The starting design is a 125-residue nanobody that sits against a largely helical patch of its target, a DUF982 domain-containing protein from Hyphomicrobiales.

Target sequence: MHDKLFHSPVALTVGLGFKREIASLAEMHDFLTNWTTSRRGPLYRNAVEACGLALEGCITRDQARHALVEFAEATGILWPEIEPVIVARAVARGHGGYAA

Starting nanobody: EVQLLESGGGEVQPGGSLRLSCAASGFTLSNYIMSWYRQAPGKQREWVSTILRYGFTYYAESVKGRFTISRDNAKNTLYLQMSSLRAEDTAVYYCAKHLGEDDEDDEDVENGKYWGQGTLVTVKP

A model of the two together, with the target as the first chain:
């Protein structure tokens, strides 16, 4: 049993508003490795380094998951918990939906 | 050449405090993930604490609330402030530099890290 999952996935908004769920350290690593180079600030680096520490068994998966959530919140890519009602209202008022 | 020199170990009473130092040379300490590990006689080396490049810190559950990792970038030195010491904290404490993206895995690297020589902490019974 080499692959272990987060207690719950982290849902992110990617691309043109698509949902991507990150459920493991391996998926977290893959996502962060492909993150745009020009936006790699302190919270990005914390998430990458926390992921590495969790893979080494130093910190827990949940601590690494928290670092990913903090990064996602700061960059505005965390998937909203309560949708699609907001999207429907935005369309009715002529607003666009969420964008990544 | 990467060098790590630990100091500040010694004998202390239960409940006492010590501050360990790790003087780094051959690299800028704040550009790398830095850790403390410890090894009691007859046991495997155990992770104690880590400070990340931007200053985020993490602790093993057994030391959380009692130990504080920090650094002084001007002195290129890593610290471990230990308080409320217990007999089970008796060990040789090692400073470790994690490999960075630009580092090569060479013969001086063990388990993905450069290691110091260690400093002995003894908590008296």
């Amino acid at each position: 049993m080499h692959d272990k999952l987060f207690h719950s996935p982290v849902a992110l908004t990617v691309g043109l508003g698509f949902k991507r769920e990150i459920a493991s350290l391996a998926e977290m690593h893959d996502f962060l490795t492909n993150w745009t180079t020009s936006r790699r600030g302190p919270l990005y680096r914390n998430a990458v380094e926390a992921c590495g520490l969790a893979l080494e068994g130093c910190i827990t998966r949940d601590q690494a998951r928290h670092a990913l959530v903090e990064f996602a919140e700061a960059t505005g890519i965390l998937w909203p918990e309560i949708e699609p009602v907001i999207v429907a209202r935005a369309v009715a008022r002529g607003h666009g939906g969420y964008a990544a | 050449e990467v060098q790590l020199l630990e100091s500040g170990g010694g004998e202390v009473q239960p409940g006492g405090s010590l501050r360990l130092s790790c003087a780094a040379s051959g690299f800028t300490l704040s550009n790398y993930i830095m850790s403390w590990y410890r090894q009691a006689p007859g046991k495997q080396r155990e992770w104690v604490s880590t400070i990340l490049r931007y200053g985020f810190t993490y602790y093993a559950e057994s030391v959380k609330g009692r130990f504080t990792i920090s650094r002084d970038n001007a002195k290129n030195t890593l610290y471990l402030q230990m308080s409320s010491l217990r007999a089970e904290d008796t060990a040789v404490y090692y400073c470790a530099k994690h490999l960075g993206e630009d580092d090569e895995d060479d013969e001086d690297v063990e388990n993905g890290k450069y290691w110091g020589q260690g400093t002995l902490v003894t908590v008296k019974p």

Residues are numbered sequentially along each chain, not by an antibody scheme. The binder's CDR2 loop makes most of the contact, lying across the target from Pro42 to Gln63, with a salt bridge from binder Arg53 to target Glu49. Ile33 of CDR1 also meets that glutamate, framework Trp47 rests on target Cys58 and Ile59, and Lys113 of CDR3 pairs with target Glu56. All structures and binding effects here are computed, not measured. This design serves as the first lead.

## Position 58

Binder Tyr58 lies against target Ile59 and Gln63. What does Tyr58 to Met do?

The variant ranks lower than the starting design and cannot be placed reliably on the target. A flexible methionine probably makes a poor substitute for the flat ring.

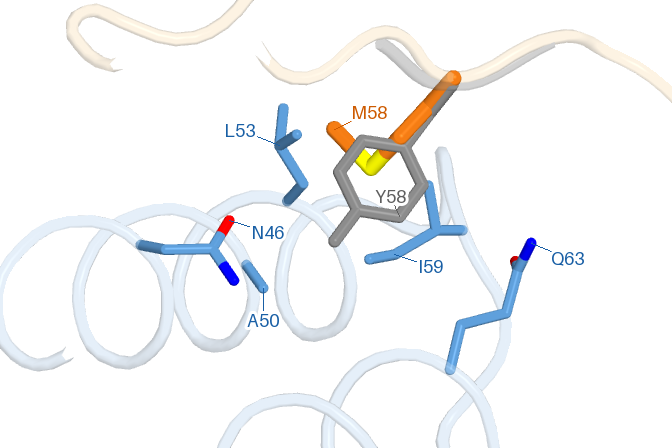
Tyr58 to Met, overlaid on the earlier pose, with the old side chain gray, the new one orange and target residues, including Ile59 and Gln63, blue. Throughout, dashed lines are the polar contacts of just the one model drawn; the description keeps to bonds found in a majority of the models.

## Positions 52 and 56

Binder Leu52 touches target Asn46 and Glu49, and binder Phe56 also meets Asn46. How do Leu52 to Lys and Phe56 to Leu fare together?

They are expected to hurt. No dependable pose emerges, so nothing shows the lysine pairing with Glu49. Either the added charge or the lost ring could be responsible.

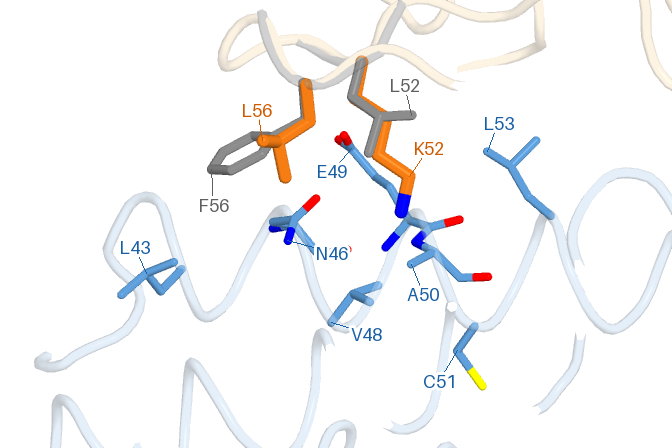
Leu52 to Lys and Phe56 to Leu, overlaid on the earlier pose near target Leu43, Asn46 and Glu49.

## Position 53

Binder Arg53 holds target Glu49 through a salt bridge and a backbone hydrogen bond, but sits near the like charge of target Arg45. What follows from Arg53 to Lys?

The design ranks lower, and its placement becomes uncertain. Since the charge is unchanged, arginine's reach or its broad guanidinium group seems to matter.

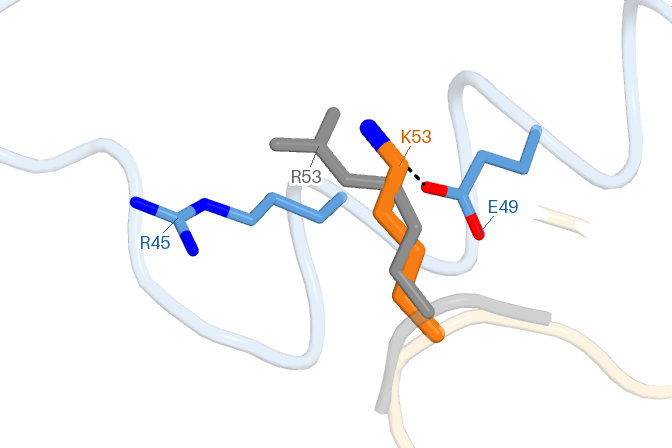
Arg53 to Lys beside target Arg45 and Glu49.

## Positions 33 and 52

Binder Ile33 rests on target Glu49, and binder Leu52 on target Asn46 and Glu49. What happens with Ile33 to Pro plus Leu52 to Thr?

This variant ranks far higher and becomes the current lead. Pro33 touches target Leu53 as well as Glu49, while Thr52 keeps leucine's contacts and adds a hydrogen bond to Asn46.

Neighbors adjust too. Binder Tyr54 trades target Pro42 for Asn46 and Glu49, and binder Tyr59 gains a backbone hydrogen bond to target Gln63. Binder Thr50 eases off target Leu53, and binder Arg53 is no longer close to target Arg45. A small polar side chain plausibly suits the asparagine's amide, but neither mutation can be credited alone.

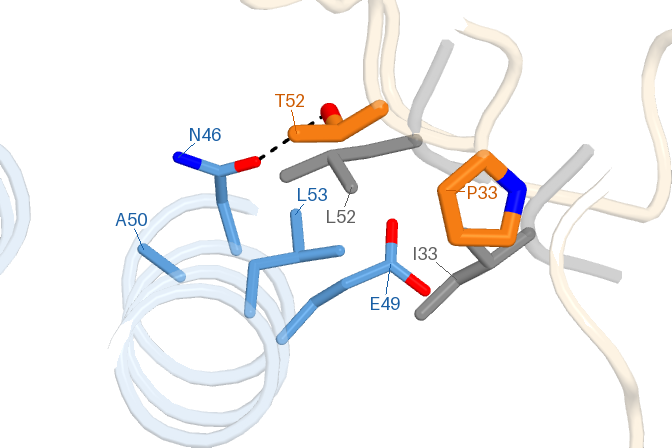
Ile33 to Pro and Leu52 to Thr with target Asn46, Glu49 and Leu53.

## Positions 50 and 56

Binder Thr50 now only grazes target Leu53, Cys58 and Ile59, while binder Phe56 covers target Leu43 and Asn46. Where do Thr50 to Gln and Phe56 to Met leave the design?

It ranks far lower than the current lead, with no trustworthy pose. Glutamine may need too much room, methionine may cover less than the ring, or both.

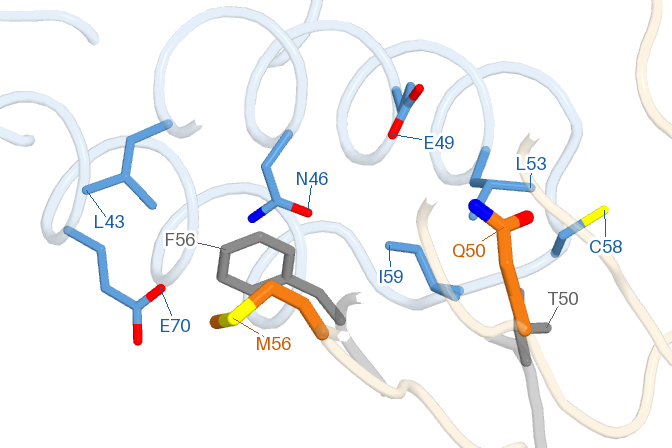
Thr50 to Gln and Phe56 to Met among target Leu43, Asn46, Leu53 and Ile59.

## Position 58 again

In the current lead, binder Tyr58 hydrogen-bonds to target Asn46 and leans on Ile59 and Gln63. What is the effect of Tyr58 to Phe?

The mutation is expected to hurt. The ring still meets Ile59 and Gln63 and adds target Ala50, but the hydrogen bond is gone. Only the hydroxyl was removed, so its bond to Asn46 is the likely difference.

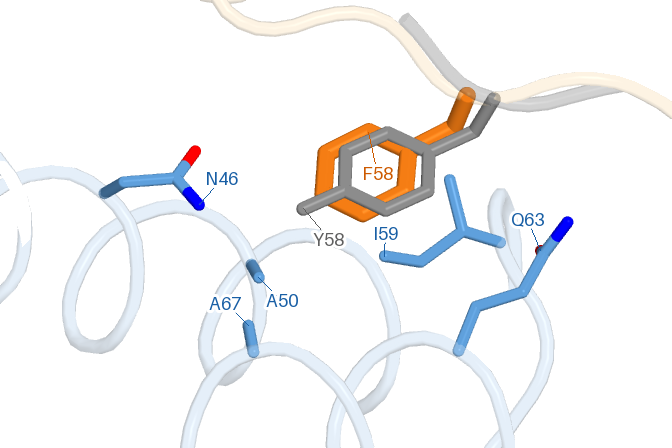
Tyr58 to Phe with target Asn46, Ala50, Ile59 and Gln63.

## Positions 33 and 111

Binder Pro33 sits on target Glu49 and Leu53, whereas Asn111 in CDR3 has no lasting target contact. How does Pro33 to Ile with Asn111 to Asp compare?

The pair ranks far lower. Ile33 touches the same residues and Asp111 finds no steady partner. Elsewhere, binder Thr52 loses its hydrogen bond to target Asn46, binder Tyr54 leaves that asparagine, and binder His98 loses contact with target Leu53. Proline may help seat the surrounding loops, though the added negative charge could also contribute.

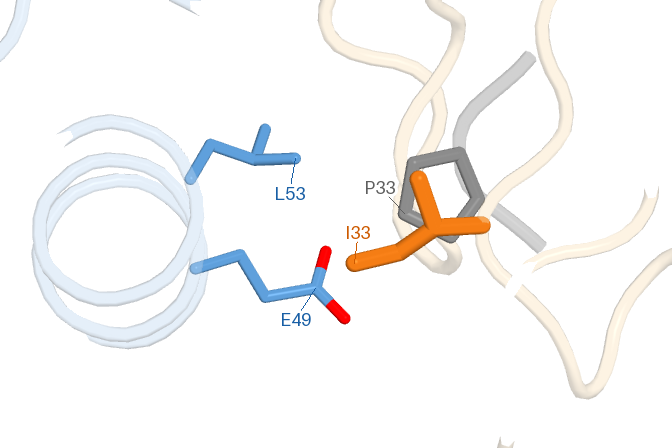
Pro33 to Ile against target Glu49 and Leu53.

## Position 52

Binder Thr52 hydrogen-bonds to target Asn46 and also touches Glu49. What comes of Thr52 to Tyr?

It is expected to hurt badly. The nanobody has no well-defined position on the target, perhaps because the ring is too bulky and carries its hydroxyl too far out to replace threonine's.

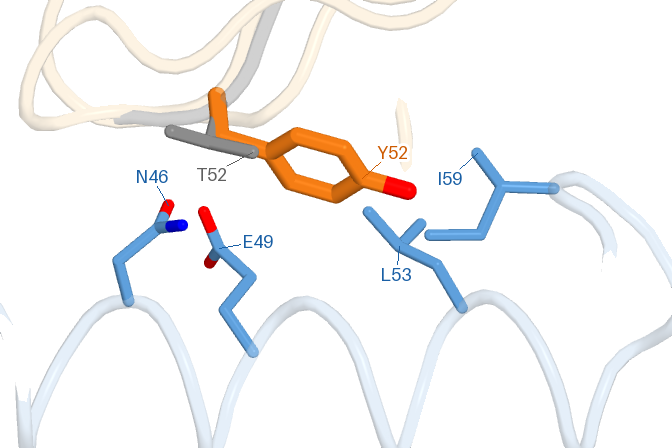
Thr52 to Tyr, overlaid on the earlier pose near target Asn46, Glu49 and Leu53.

## Positions 33 and 53

Binder Pro33 meets target Glu49 and Leu53, and binder Arg53 forms the salt bridge to Glu49. How do Pro33 to Ala and Arg53 to Ile perform?

The variant ranks far lower and yields no reliable complex. Isoleucine cannot pair with the glutamate, a plausible cost, but alanine may also leave CDR1 less constrained.

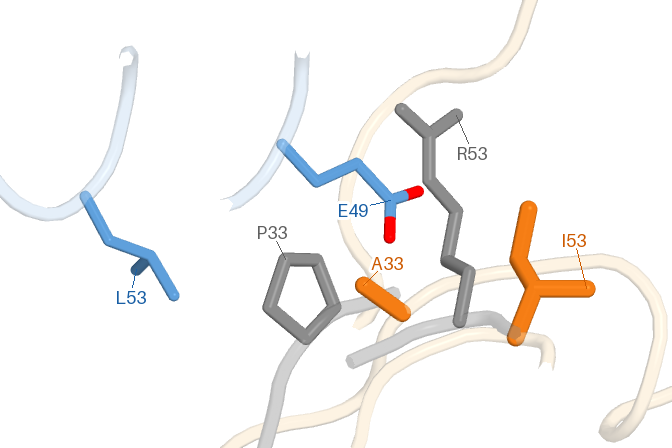
Pro33 to Ala and Arg53 to Ile with target Glu49 and Leu53.

## Positions 59 and 99

Binder Tyr59 makes a backbone hydrogen bond to target Gln63, and Leu99 in CDR3 has no regular partner on the target. What do Tyr59 to Arg and Leu99 to Arg bring?

Together they are expected to help, and both join the current lead. Arg59 keeps the backbone bond, and Arg99 makes no steady contact either. The contacts do not explain the gain or show which mutation supplies it.

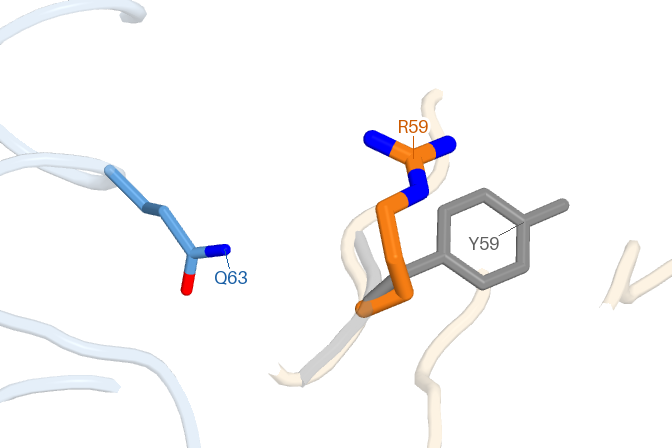
Tyr59 to Arg beside target Gln63.

## Position 50

In this lead, binder Thr50 rests against target Ile59. How does Thr50 to Tyr turn out?

It ranks far lower, with no convincing placement. As with the earlier glutamine, the side chain may be too large for the space beside Ile59.

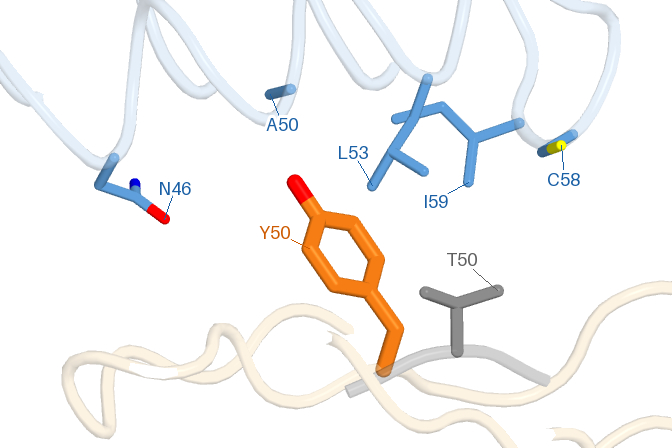
Thr50 to Tyr near target Leu53, Cys58 and Ile59.

## Positions 33 and 54

Binder Pro33 contacts target Glu49 and Leu53, while binder Tyr54 lies along target Arg45, Asn46 and Glu49. What is predicted for Pro33 to Leu with Tyr54 to Trp?

The combination is expected to hurt greatly, and the binding geometry is left unresolved. Both side chains grow, so either might crowd the target helix.

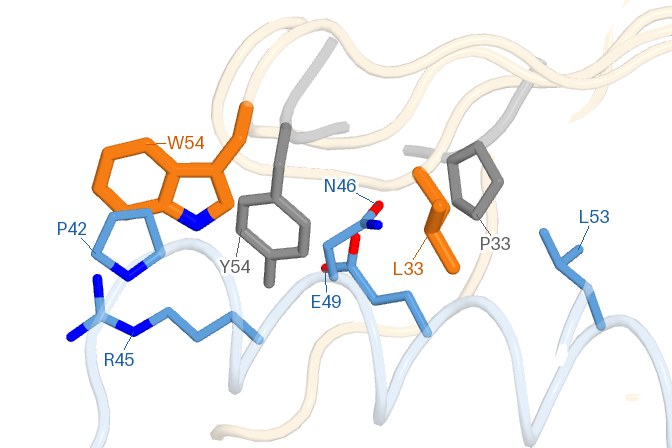
Pro33 to Leu and Tyr54 to Trp along target Arg45, Asn46, Glu49 and Leu53.

## Positions 54 and 56

Binder Tyr54 spans target Arg45, Asn46 and Glu49, and binder Phe56 lies over target Leu43 and Asn46. What about Tyr54 to Leu with Phe56 to Trp?

This variant ranks far lower and cannot be positioned with confidence. Leucine offers nothing polar to a charged patch, and tryptophan may overfill phenylalanine's place, but their effects cannot be separated.

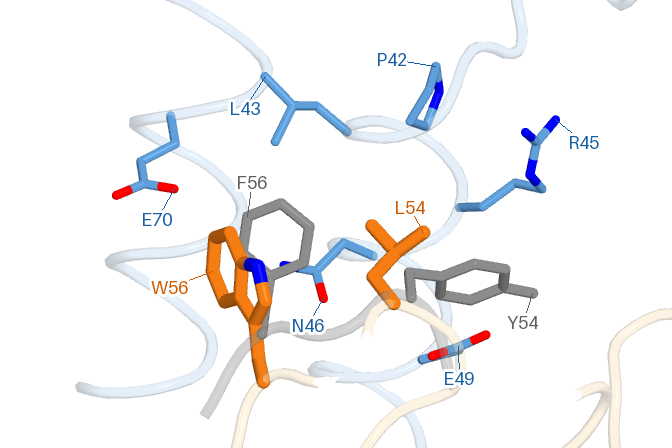
Tyr54 to Leu and Phe56 to Trp with target Leu43, Arg45, Asn46 and Glu49.

## Positions 52 and 58

Binder Thr52 and Tyr58 both hydrogen-bond to target Asn46. How does the design respond to Thr52 to Arg and Tyr58 to His?

It ranks far lower, without a dependable pose. Both new side chains can form hydrogen bonds, but arginine is probably too long, or histidine too short, to reproduce the geometry around Asn46.

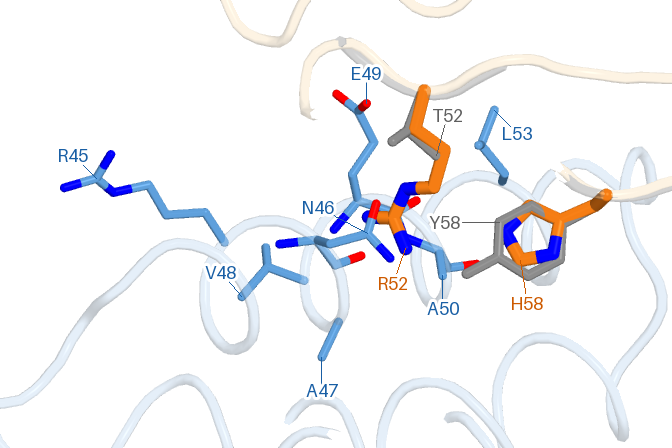
Thr52 to Arg and Tyr58 to His, overlaid on the earlier pose near target Asn46, Glu49 and Ala50.

## Position 54

Binder Tyr54 lies against target Arg45, Asn46 and Glu49. What does Tyr54 to Glu change?

The variant ranks higher and becomes the current lead. Glu54 forms a salt bridge with target Arg45 and touches Pro42 and Asn46, while neither it nor binder Thr52 now rests on target Glu49. The new charge pair likely outweighs the lost packing.

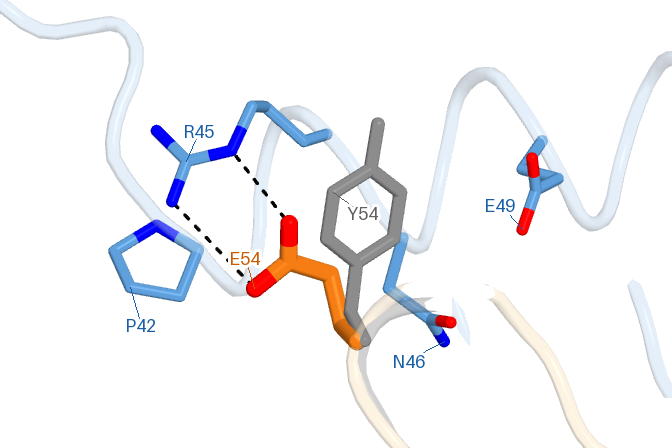
Tyr54 to Glu with target Pro42, Arg45, Asn46 and Glu49.

## Position 33

Binder Pro33 still sits against target Glu49 and Leu53. Where does Pro33 to Arg rank?

It ranks far lower than the current lead. No reliable pose appears despite the nearby negative charge, which suggests that a compact fit matters more here than a possible salt bridge.

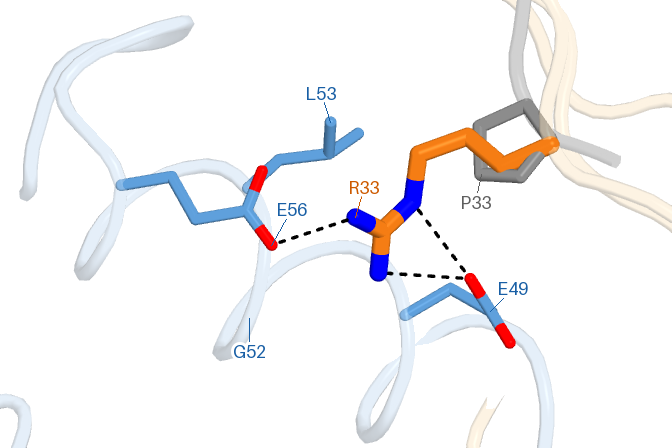
Pro33 to Arg near target Glu49, Leu53 and Glu56.

## Position 56

Binder Phe56 covers target Leu43 and Asn46. What does Phe56 to Leu do by itself?

The mutation is expected to hurt severely, leaving the placement in doubt. Hydrophobicity alone appears insufficient. The phenyl ring's size and flat shape probably count, consistent with the earlier variants carrying leucine, methionine or tryptophan here.

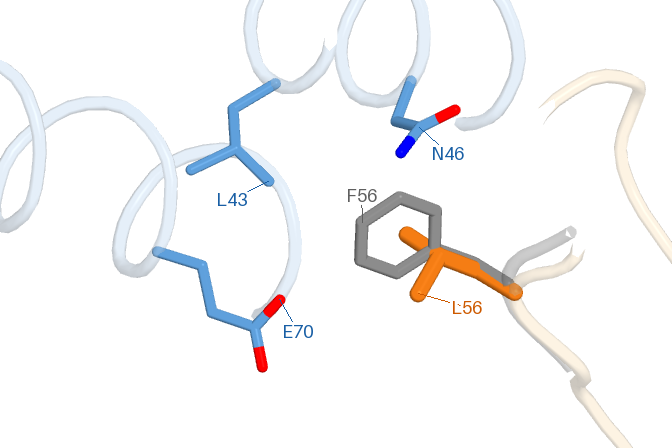
Phe56 to Leu with target Leu43, Asn46 and Glu70.

## Positions 52 and 54

Binder Thr52 hydrogen-bonds to target Asn46, and binder Glu54 pairs with target Arg45. What results from Thr52 to Leu and Glu54 to Leu?

The design ranks far lower. Leu52 meets target Glu49 and Ala50 instead of Asn46, and Leu54 retains only target Pro42. Hydrophobic contact apparently cannot make up for losing both the hydrogen bond and the salt bridge.

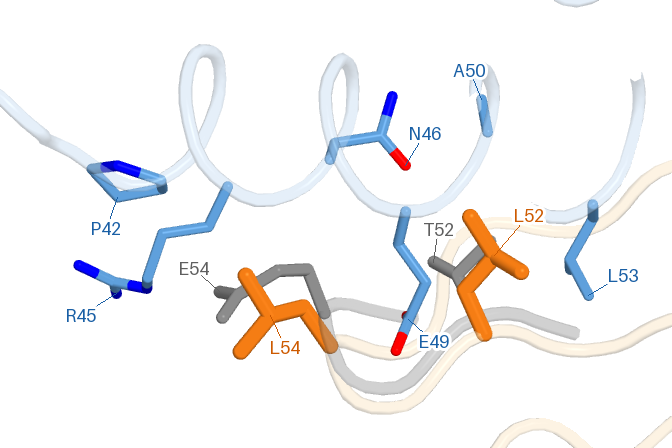
Thr52 to Leu and Glu54 to Leu with target Pro42, Arg45, Asn46, Glu49 and Ala50.

## Positions 52 and 54 again

With binder Thr52 bonded to target Asn46 and binder Glu54 to target Arg45, how do Thr52 to Ser and Glu54 to Asp fare?

They are expected to hurt a great deal, and no clear pose is found. The hydroxyl and the negative charge both survive, so threonine's methyl group, glutamate's extra length, or both may be needed to position them.

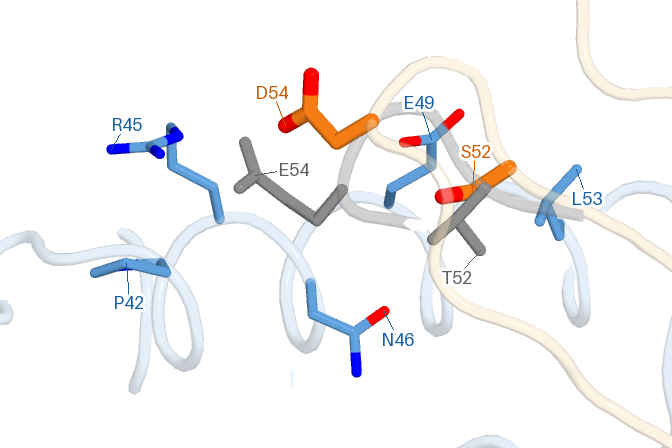
Thr52 to Ser and Glu54 to Asp near target Pro42, Arg45 and Asn46.

## The final design

The best design overall is the lead established by Tyr54 to Glu, which also carries Ile33 to Pro, Leu52 to Thr, Tyr59 to Arg and Leu99 to Arg. It ranks far higher than the starting design, and its interface is predicted with confidence.

Final nanobody: EVQLLESGGGEVQPGGSLRLSCAASGFTLSNYPMSWYRQAPGKQREWVSTITREGFTYRAESVKGRFTISRDNAKNTLYLQMSSLRAEDTAVYYCAKHRGEDDEDDEDVENGKYWGQGTLVTVKP

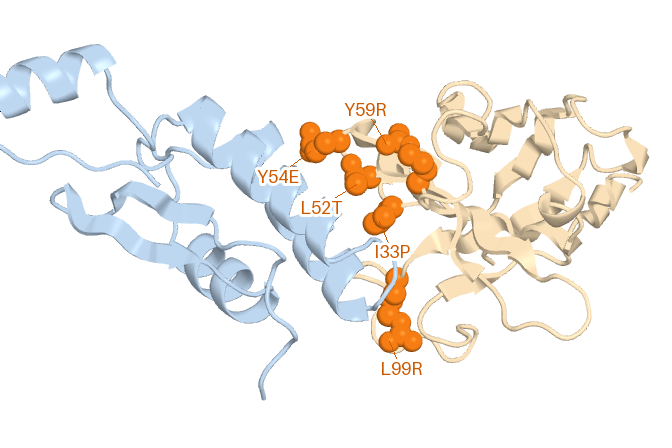
The whole final complex, with the target pale blue, the binder pale orange and side chains that differ from the start as orange spheres.

## What this target wants

The predictions favor a CDR2 that matches the polar face of the target helix bearing Arg45, Asn46 and Glu49. On the binder, this means glutamate at 54 for Arg45, arginine at 53 for Glu49, and threonine at 52 and tyrosine at 58 to hydrogen-bond with Asn46.

Around that center, they favor closely fitted packing: compact proline at binder position 33 against target Glu49 and Leu53, phenylalanine at 56 over target Leu43 and Asn46, and a small threonine at 50 beside target Ile59. Binder Trp47 and His98 cover the patch formed by target Leu53, Cys58 and Ile59, though neither is varied. Arginines at binder positions 59 and 99 are favored as a pair, for no evident structural reason.

The predictions argue against bulky replacements at binder positions 33, 50 and 52, and against trading the polar pair at 52 and 54 for leucines. Even conservative swaps rank lower, including lysine at 53, leucine at 56, phenylalanine at 58, and serine at 52 combined with aspartate at 54. This surface appears to need side chains of matching length and shape as well as matching chemistry.